Side-chain replacements in a nanobody against a ChrR-like cupin

The target was a ChrR-like cupin domain-containing protein from Alphaproteobacteria.

Target sequence: MKPVKAGERIVRNLYSEPFRSFDTPDIVYEGLSWLPLDEARPVGTGFHVIRMAPGAASTAHEHTADEMFLVLEGELIDHDGSRYRRGDMVLLRAGTQHGSHTPGGCTLLVYVETLEPIG

Starting nanobody, numbered sequentially along the chain: EVQLVESGGGLVQTGGSLRLSCTASGSISSFFFIGWYRQVPGTQYELVAGIYDNGETYYEDSVKGRFTISRDNAKNTLYLQMNSLKPEDTGMYYCAGIDKTTFRRSWGQGTQVTVSS

Structure prediction before any mutation:
């Protein structure tokens, strides 16, 4: 088998690498930072880790693709009162709208799917 | 947009008490969560205490048993009763609410709390 070449492998370690500000033209997230895995992807898509400081909130927005996340640390509370704690794996289907809040702070592994047209 | 105005800050000695008030220009029940944040200059904000629309409360560990949050929906006012104050409680205290619909935070202008030894 051939070795995996440079450029064919991307490795990040969330405990040793600096997180970056997470801002988009449409959404400003106070107290949010992130570590993307693949920087060639559009901001907020693919695999990434998000940290939310204590008391932070994610503004309500509609998902255009499925969003999946694993709570690595802390707790997250959605607009409808649903609570997610460490170890929970969550799927929010495309077309849903939600906002979330974390009184104690949290760390999330997130995947946001980008759907390709078939045909 | 709902405006938030804080009052009740001041200078107090260690062991003393203060009561902070936060008055909203509209209905306080429009918030999913409303609470008090504090900041010492050069540091990050920390959430001190808050109350959810369902009545559930949150307190940071360092203030549990000393601070009490309450609200008066008829007066659109949030209160923070701060007892047994310590120098470490010194900071600018901000009222902030998370809107039920947009989940954006609205912030007040802040009120200074200074606890002298």
């Amino acid at each position: 088998m051939k070795p995996v070449k440079a450029g064919e492998r991307i490795v990040r370690n969330l405990y040793s690498e600096p997180f970056r500000s997470f801002d988009t033209p449409d959404i400003v997230y106070e107290g949010l930072s992130w570590l993307p895995l693949d920087e060639a992807r559009p901001v907020g898509t693919g695999f990434h880790v998000i940290r939310m400081a204590p008391g932070a909130a994610s503004t309500a927005h509609e998902h255009t693709a499925d969003e999946m996340f694993l709570v690595l640390e802390g707790e997250l509370i959605d607009h409808d009162g649903s609570r997610y704690r460490r170890g929970d794996m969550v799927l929010l289907r495309a077309g849903t709208q939600h906002g979330s809040h974390t009184p104690g702070g949290c760390t999330l592994l997130v995947y946001v799917e980008t759907l390709e047209p078939i045909g | 947009e709902v405006q938030l105005v804080e009052s009740g800050g001041g200078l107090v000695q260690t062991g003393g008490s203060l009561r902070l008030s936060c008055t909203a220009s509209g209905s306080i029940s429009s918030f999913f969560f409303i609470g008090w944040y504090r900041q010492v200059p050069g540091t990050q904000y920390e959430l001190v205490a808050g109350i959810y629309d369902n009545g559930e409360t949150y307190y940071e560990d360092s203030v549990k048993g000393r601070f009490t949050i309450s609200r008066d929906n008829a007066k659109n006012t949030l209160y923070l009763q701060m007892n047994s104050l310590k120098p470490e409680d010194t900071g600018m205290y901000y009222c902030a609410g998370i809107d039920k619909t947009t989940f954006r935070r609205s912030w007040g202008q802040g009120t200074q709390v200074t606890v002298s030894s």

All structures and effects described here were computed, not measured, with each outcome resting on a score for the predicted interface.

The variant F32V+Y52E+Y58Q+R105T scored above the starting design. In the binder's CDR1, Val32 lay against target His101, whereas Phe32 had touched His79. In CDR2, Glu52 kept the tyrosine's hydrogen bond to His101 without its packing on that residue and Ile77, and Gln58 still rested on target Pro103. In CDR3, Thr105 gave up the arginine's bonds to target Glu30 but kept a hydrogen bond to the Gly55 backbone. Binder Phe33 and framework Tyr37 also gained contacts with Pro103. Smaller side chains may have allowed a better seating, though no single replacement could be credited. All four were carried forward.

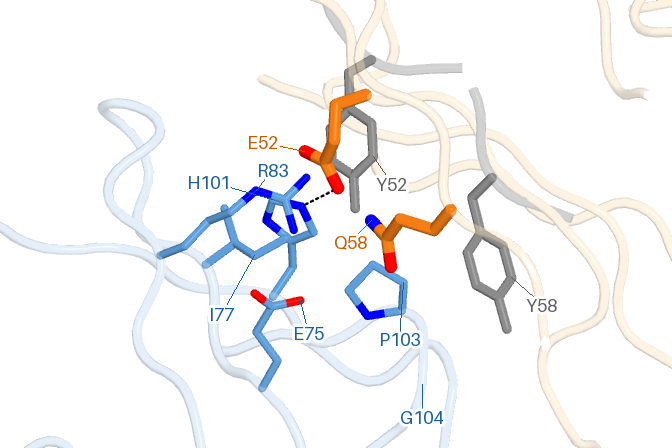
Y52E and Y58Q near target Ile77, Arg83, His101 and Pro103, with old side chains gray, new ones orange and target residues blue. Dashes in these pictures mark polar contacts in a single prediction; the discussion ignores those that don't recur across predictions.

With F33P+E56S, predicted binding was greatly reduced, and the model could not place the binder reliably. Binder Phe33 had covered target His101 and Pro103, and Glu56 in CDR2 had formed a salt bridge with target Arg83. Proline offers no aromatic face and restricts the backbone, while serine has no charge, so either could have contributed.

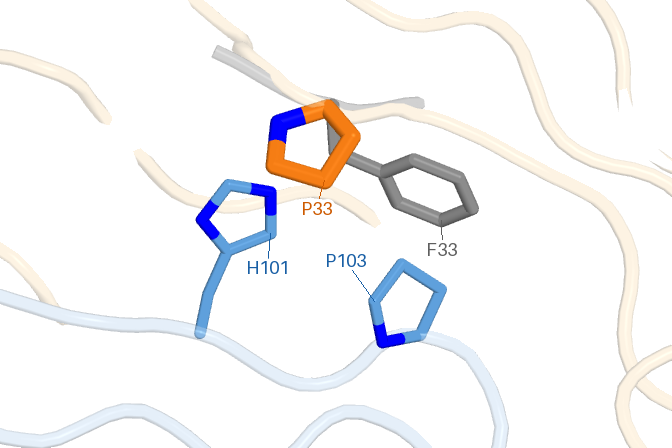
F33P beside target His101 and Pro103, with the variant overlaid on the earlier design's pose.

V32I+F33S+I98R+T105Q was inferior by the score. Binder Ile32 added a contact with target His79, and Ser33 hydrogen-bonded to His101 but lacked the phenylalanine's contact with Pro103. In CDR3, Arg98 stayed against His101 and bonded to the target's Gly55 backbone, which Gln105 now only grazed. Binder Glu52 lost its bond to His101. New salt bridges formed to target Arg83 and Arg85, but extra polar contacts evidently did not guarantee a better fit.

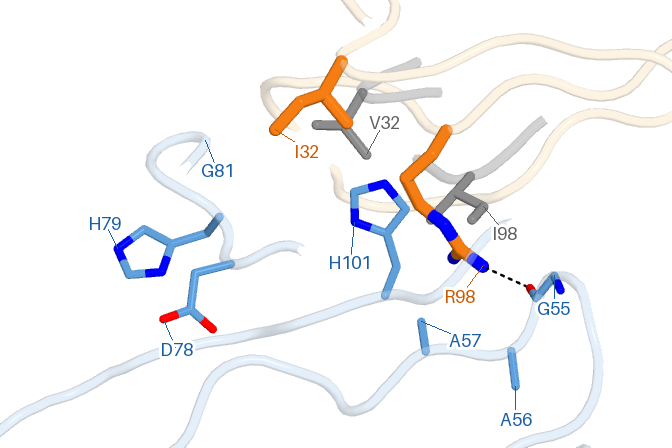
I98R and V32I near target Gly55, Ala57, His79 and His101.

V32T+Q58Y scored far below the best design so far and gave no dependable complex. Threonine put a hydroxyl where binder Val32 had offered a methyl group near target His101, and tyrosine restored the starting ring beside target Pro103. That ring may no longer have suited the altered interface, but the two effects could not be separated.

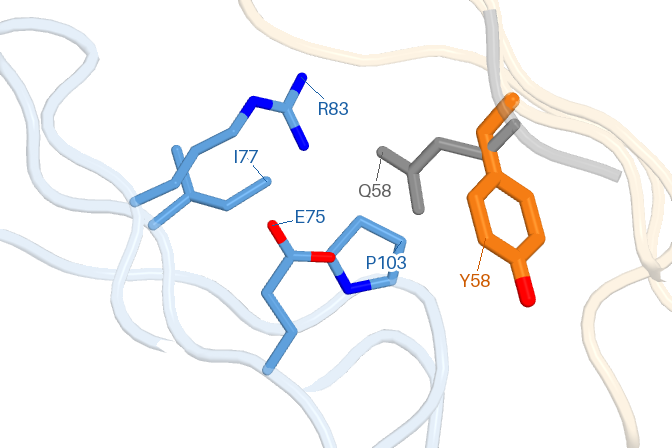
Q58Y near target Glu75, Ile77, Arg83 and Pro103.

F33W+I98M was predicted to be severely damaging, leaving the binding position uncertain. Binder Phe33 and Ile98 had both pressed against target His101. Their replacements stayed hydrophobic, but tryptophan is larger and methionine longer and unbranched, suggesting that shape mattered around this histidine.

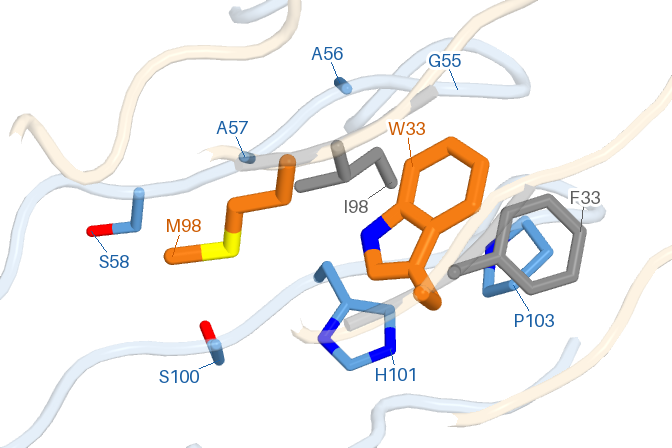
I98M and F33W near target Ala57, His101 and Pro103.

For E52D+T102I, predicted binding was reduced. Binder Asp52, one methylene shorter than glutamate, lost the hydrogen bond to target His101, and the neighboring CDR2 contacts with target Arg83 and Pro103 also disappeared. In CDR3, Ile102 merely brushed target Thr59, as threonine had. The contacts pointed toward insufficient reach at position 52, since its charge was unchanged.

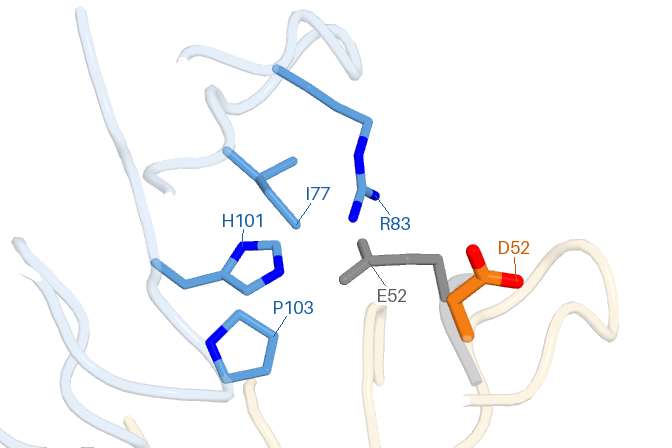
E52D near target Ile77, Arg83, His101 and Pro103.

The variant F33Y+E52Y+R104K+T105R was far inferior by the score, with no convincing placement on the target. It returned binder positions 52 and 105 to their bulky starting residues, replacing compact hydrogen-bond partners of target His101 and Gly55. It also added a hydroxyl to the ring at 33 and exchanged Arg104, which had no stable contact, for another positive residue. The reversions were plausible causes, though neither was isolated.

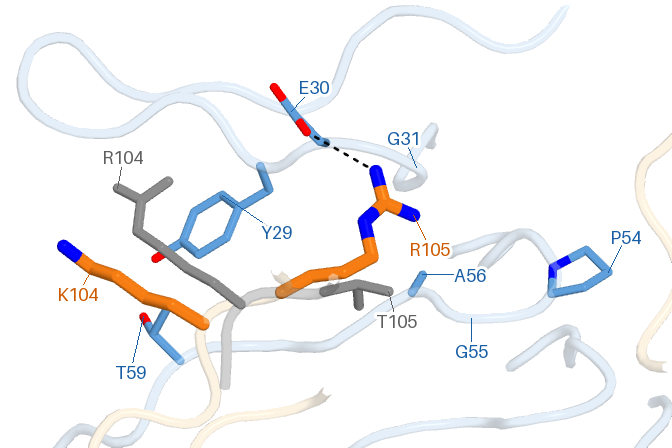
T105R and R104K near target Glu30, Gly55 and Thr59.

Predicted binding was sharply reduced by F33Q+I98T, and no reliable arrangement emerged. Two hydrophobic binder side chains that had lain against target His101 became polar. The loss of nonpolar cover over the histidine, and over target Pro103 for position 33, may have been responsible.

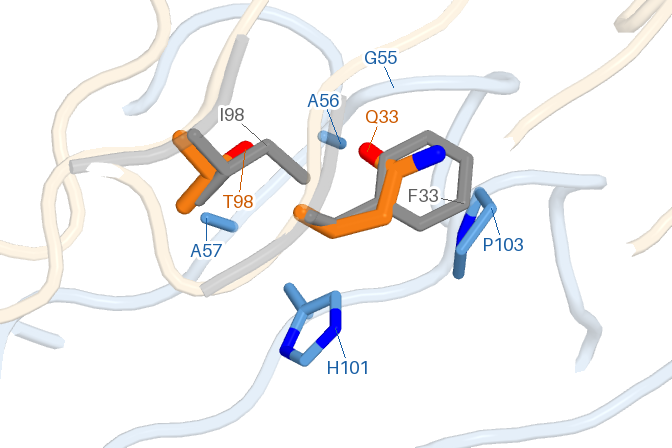
I98T and F33Q near target Ala57, His101 and Pro103.

E52S+F103V also scored far below the best design so far, without a trustworthy pose. Serine was probably too short to reproduce binder Glu52's bond to target His101. In CDR3, Phe103 had spread across target Ala57, His79, Gly99 and Ser100, a broad patch that a small branched side chain would cover less well.

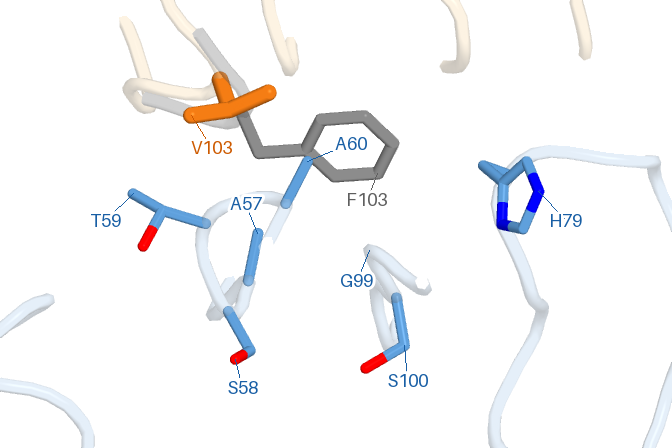
F103V near target Ala57, His79, Gly99 and Ser100, with the variant overlaid on the earlier design's pose.

F33Y+I34M was predicted to be advantageous. Binder Tyr33 kept the phenylalanine's packing against target His101 and Pro103, while its CDR1 neighbor Met34, like the isoleucine before it, made no stable target contact. Elsewhere, framework Tyr45 gained packing and a backbone hydrogen bond at target Pro54, and binder Ile98 regained contact with Ala57. The benefit may therefore have come from a subtle change in seating. Both replacements were kept, showing that tyrosine at 33 could be accommodated despite its earlier appearance in a poorly scoring variant.

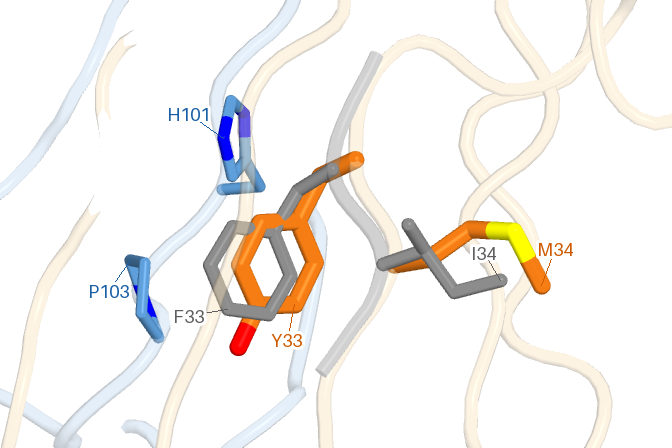
F33Y and I34M with target His101 and Pro103.

T102P+T105S scored below this new best design. Binder Pro102 lost the threonine's faint contact with target Thr59. Ser105 retained a hydroxyl but no longer bonded to the target's Gly55 backbone, and framework Tyr37 and Tyr45 lost hydrogen bonds to Gly55 and Pro54. Threonine's methyl group may have helped orient its hydroxyl, or proline may have reshaped CDR3.

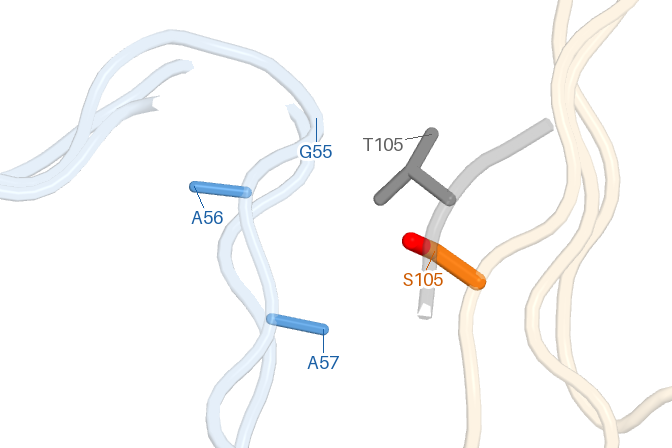
T105S beside target Gly55, Ala56 and Ala57.

V32L+Y33I+E56G+I98A was predicted to be highly damaging, and the complex could not be modelled with confidence. Three binder residues around target His101 changed together: position 32 grew, 33 lost its ring and 98 shrank to a methyl group. Glycine at 56 also removed the acid that had paired with target Arg83. No individual cause could be assigned.

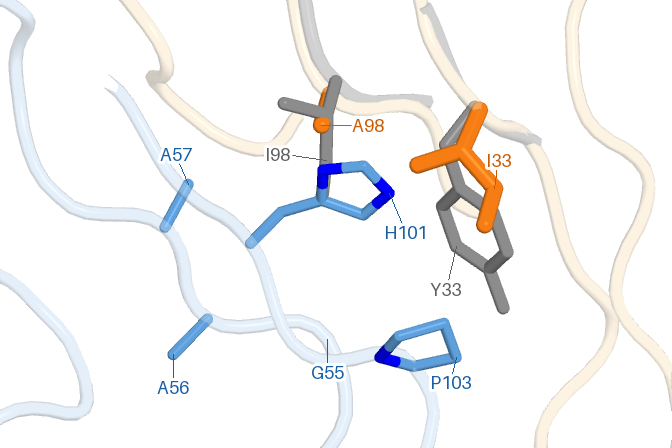
Y33I and I98A near target Ala57, His101 and Pro103, with the variant overlaid on the earlier design's pose.

With Y33M+F103V, predicted binding was again much reduced and the binder had no well-defined position. Two of its rings were removed, one from target His101 and Pro103 and the other from the patch around Thr59, His79, Gly99 and Ser100. Hydrophobic side chains without those flat faces were apparently not enough.

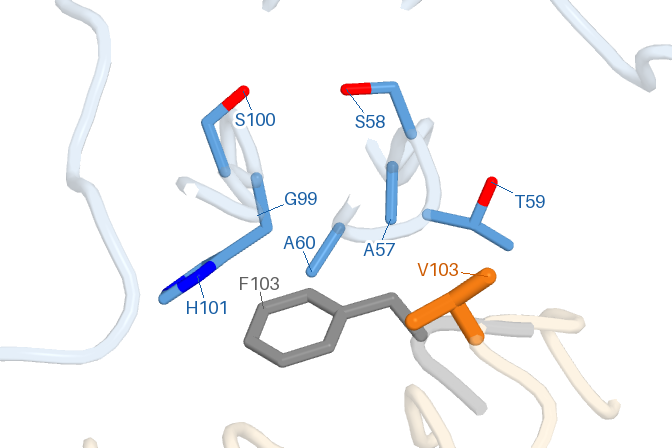
F103V near target Thr59, Gly99, Ser100 and His101.

The variant E52N+I98E+F103V+T105R scored far below the best design so far and yielded no credible docking. It shortened and neutralized binder Glu52, removed the ring at 103 and replaced Thr105 with a long cation. It also put an acid where Ile98 had packed against target Ala57 and His101, which could be costly if the charge were buried.

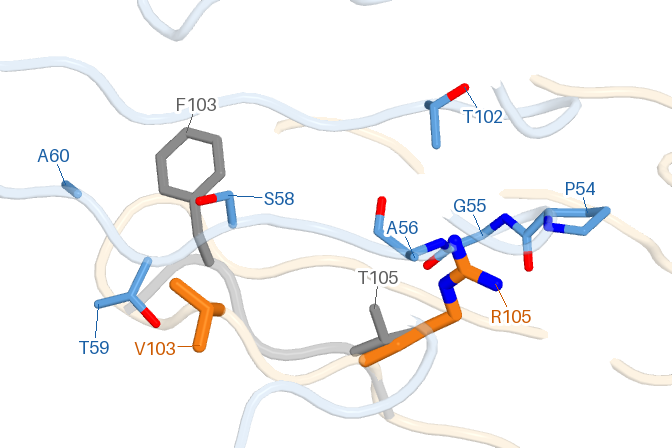
F103V and T105R near target Gly55, Ser58 and Thr59, with the variant overlaid on the earlier design's pose.

I98V+T101E was superior by the score, and both replacements were carried forward. Binder Val98 preserved the contacts with target Ala57 and His101 using one carbon fewer. Glu101 in CDR3 had no lasting target contact, and neither had the threonine. Framework Trp107 now lay against target Gly55, while binder Phe103 left Ala57. A smaller branched residue may have let the surfaces settle together, but the contacts did not clearly explain the gain.

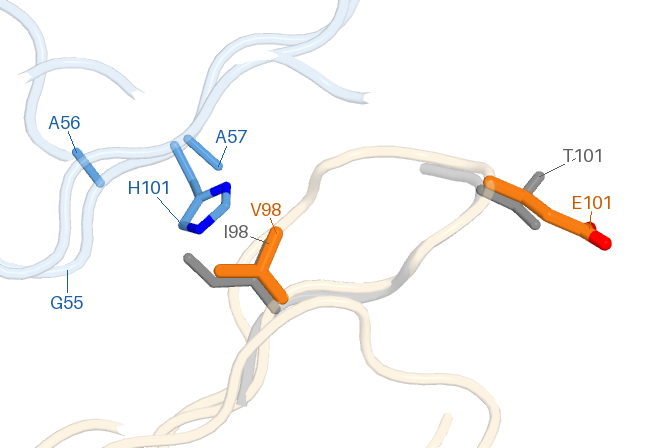
I98V and T101E with target Gly55, Ala57 and His101.

Y33W+T102D was inferior by the score to that design. Binder Trp33 still packed against target His101 and Pro103, and Asp102 only skimmed Thr59 and Ala60. However, binder Val32 lost contact with His101 and framework Leu47 with target Gly104. The larger ring may have nudged its neighbors away, although the new charge could also have contributed.

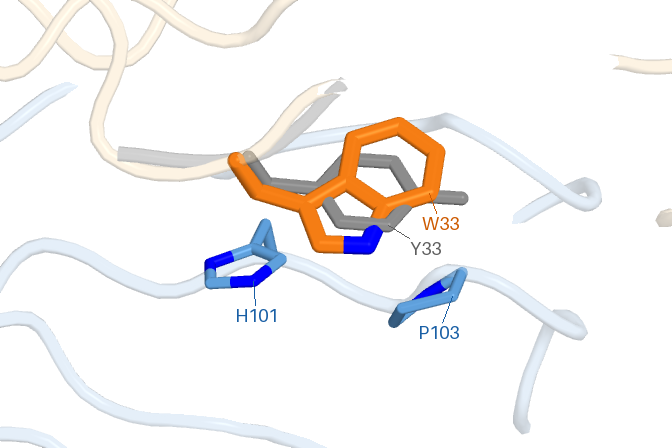
Y33W beside target His101 and Pro103.

E52Y+F103V was predicted to be strongly damaging. Binder Tyr52 rested on target Arg83 instead of hydrogen-bonding to His101. Val103 still reached target His79, Gly99 and Ser100, but exchanged Thr59 for His101. Binder Val32, Tyr37 and Gln58 each lost an interaction, suggesting a disturbance across the interface.

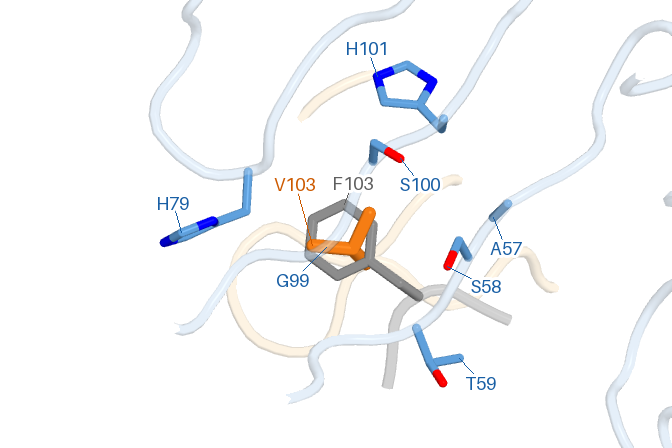
F103V near target Thr59, His79, Gly99, Ser100 and His101.

V32F+E52Y, which restored two starting residues, scored far below the best design so far. Both binder rings packed against target His101, and Tyr52 even kept the hydrogen bond. Meanwhile, binder Leu47 lost contact with target Gly104, and Val98 with Ala57. Added bulk around the histidine may have displaced the rest of the binder, so the bond alone was no assurance of a good fit.

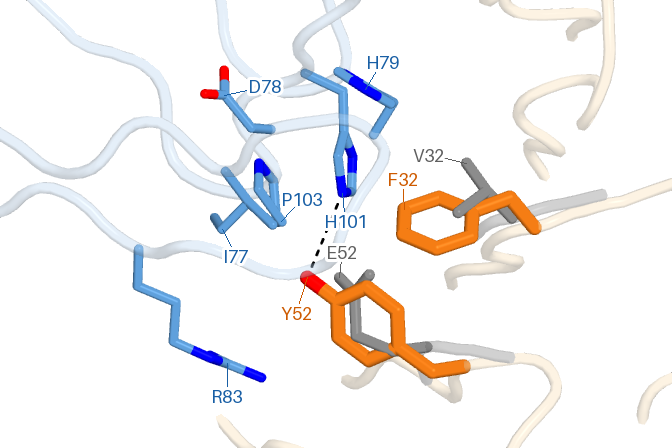
E52Y and V32F near target Ile77, His79, Arg83 and His101.

E56F+T102L was predicted to be tolerated, with essentially no change in score, and was not adopted. Binder Phe56 packed against target Arg83 in place of the salt bridge, as aromatic rings often do with arginine. Leu102 made only glancing contact with target Thr59 and Ala60, and binder Val32 lost its contact with His101. The salt bridge thus appeared dispensable in this combination.

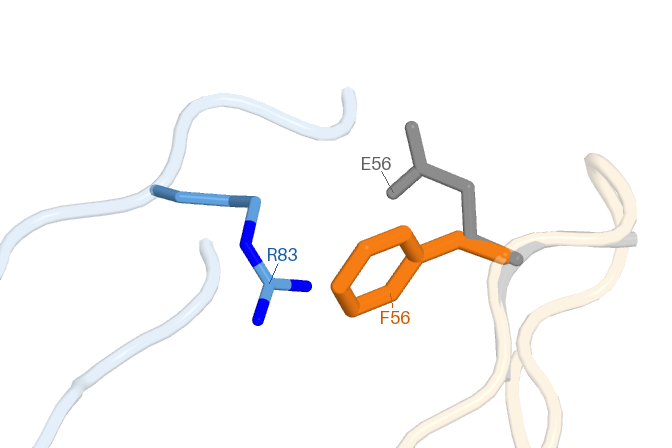
E56F beside target Arg83.

The best design overall carried F32V+F33Y+I34M+Y52E+Y58Q+I98V+T101E+R105T. It scored far above the starting nanobody, although its predicted interface was only moderately confident.

Final sequence: EVQLVESGGGLVQTGGSLRLSCTASGSISSFVYMGWYRQVPGTQYELVAGIEDNGETQYEDSVKGRFTISRDNAKNTLYLQMNSLKPEDTGMYYCAGVDKETFRTSWGQGTQVTVSS

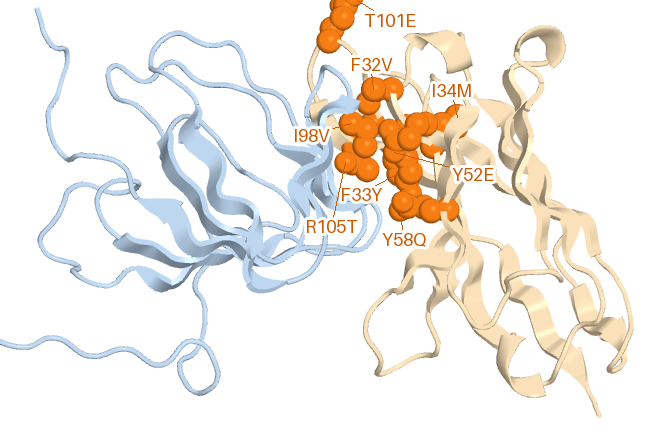
The whole final complex, with the target pale blue, the binder pale orange and side chains that differ from the start shown as orange spheres.

The predictions favored a binder that surrounded target His101 with well-sized side chains: valine at 32, tyrosine or phenylalanine at 33, glutamate at 52, and valine or isoleucine at 98. They also favored binder Phe103 across target Thr59, His79, Gly99 and Ser100, Gln58 against target Pro103, and Thr105 bonded to the target's Gly55 backbone. Framework Tyr37, Leu47 and Trp107, which were never varied, completed the interface around target Pro54, Gly55, Pro103 and Gly104. Position 56 could meet target Arg83 with an acid or, in one variant, an aromatic ring.

The changes to avoid, by these predictions, were removing or greatly enlarging the ring at 33, shortening Glu52 or restoring its tyrosine, putting polar or charged residues at 98, replacing Thr105, and shrinking Phe103 to valine. Because every variant combined replacements, these preferences remained inferences from recurring patterns.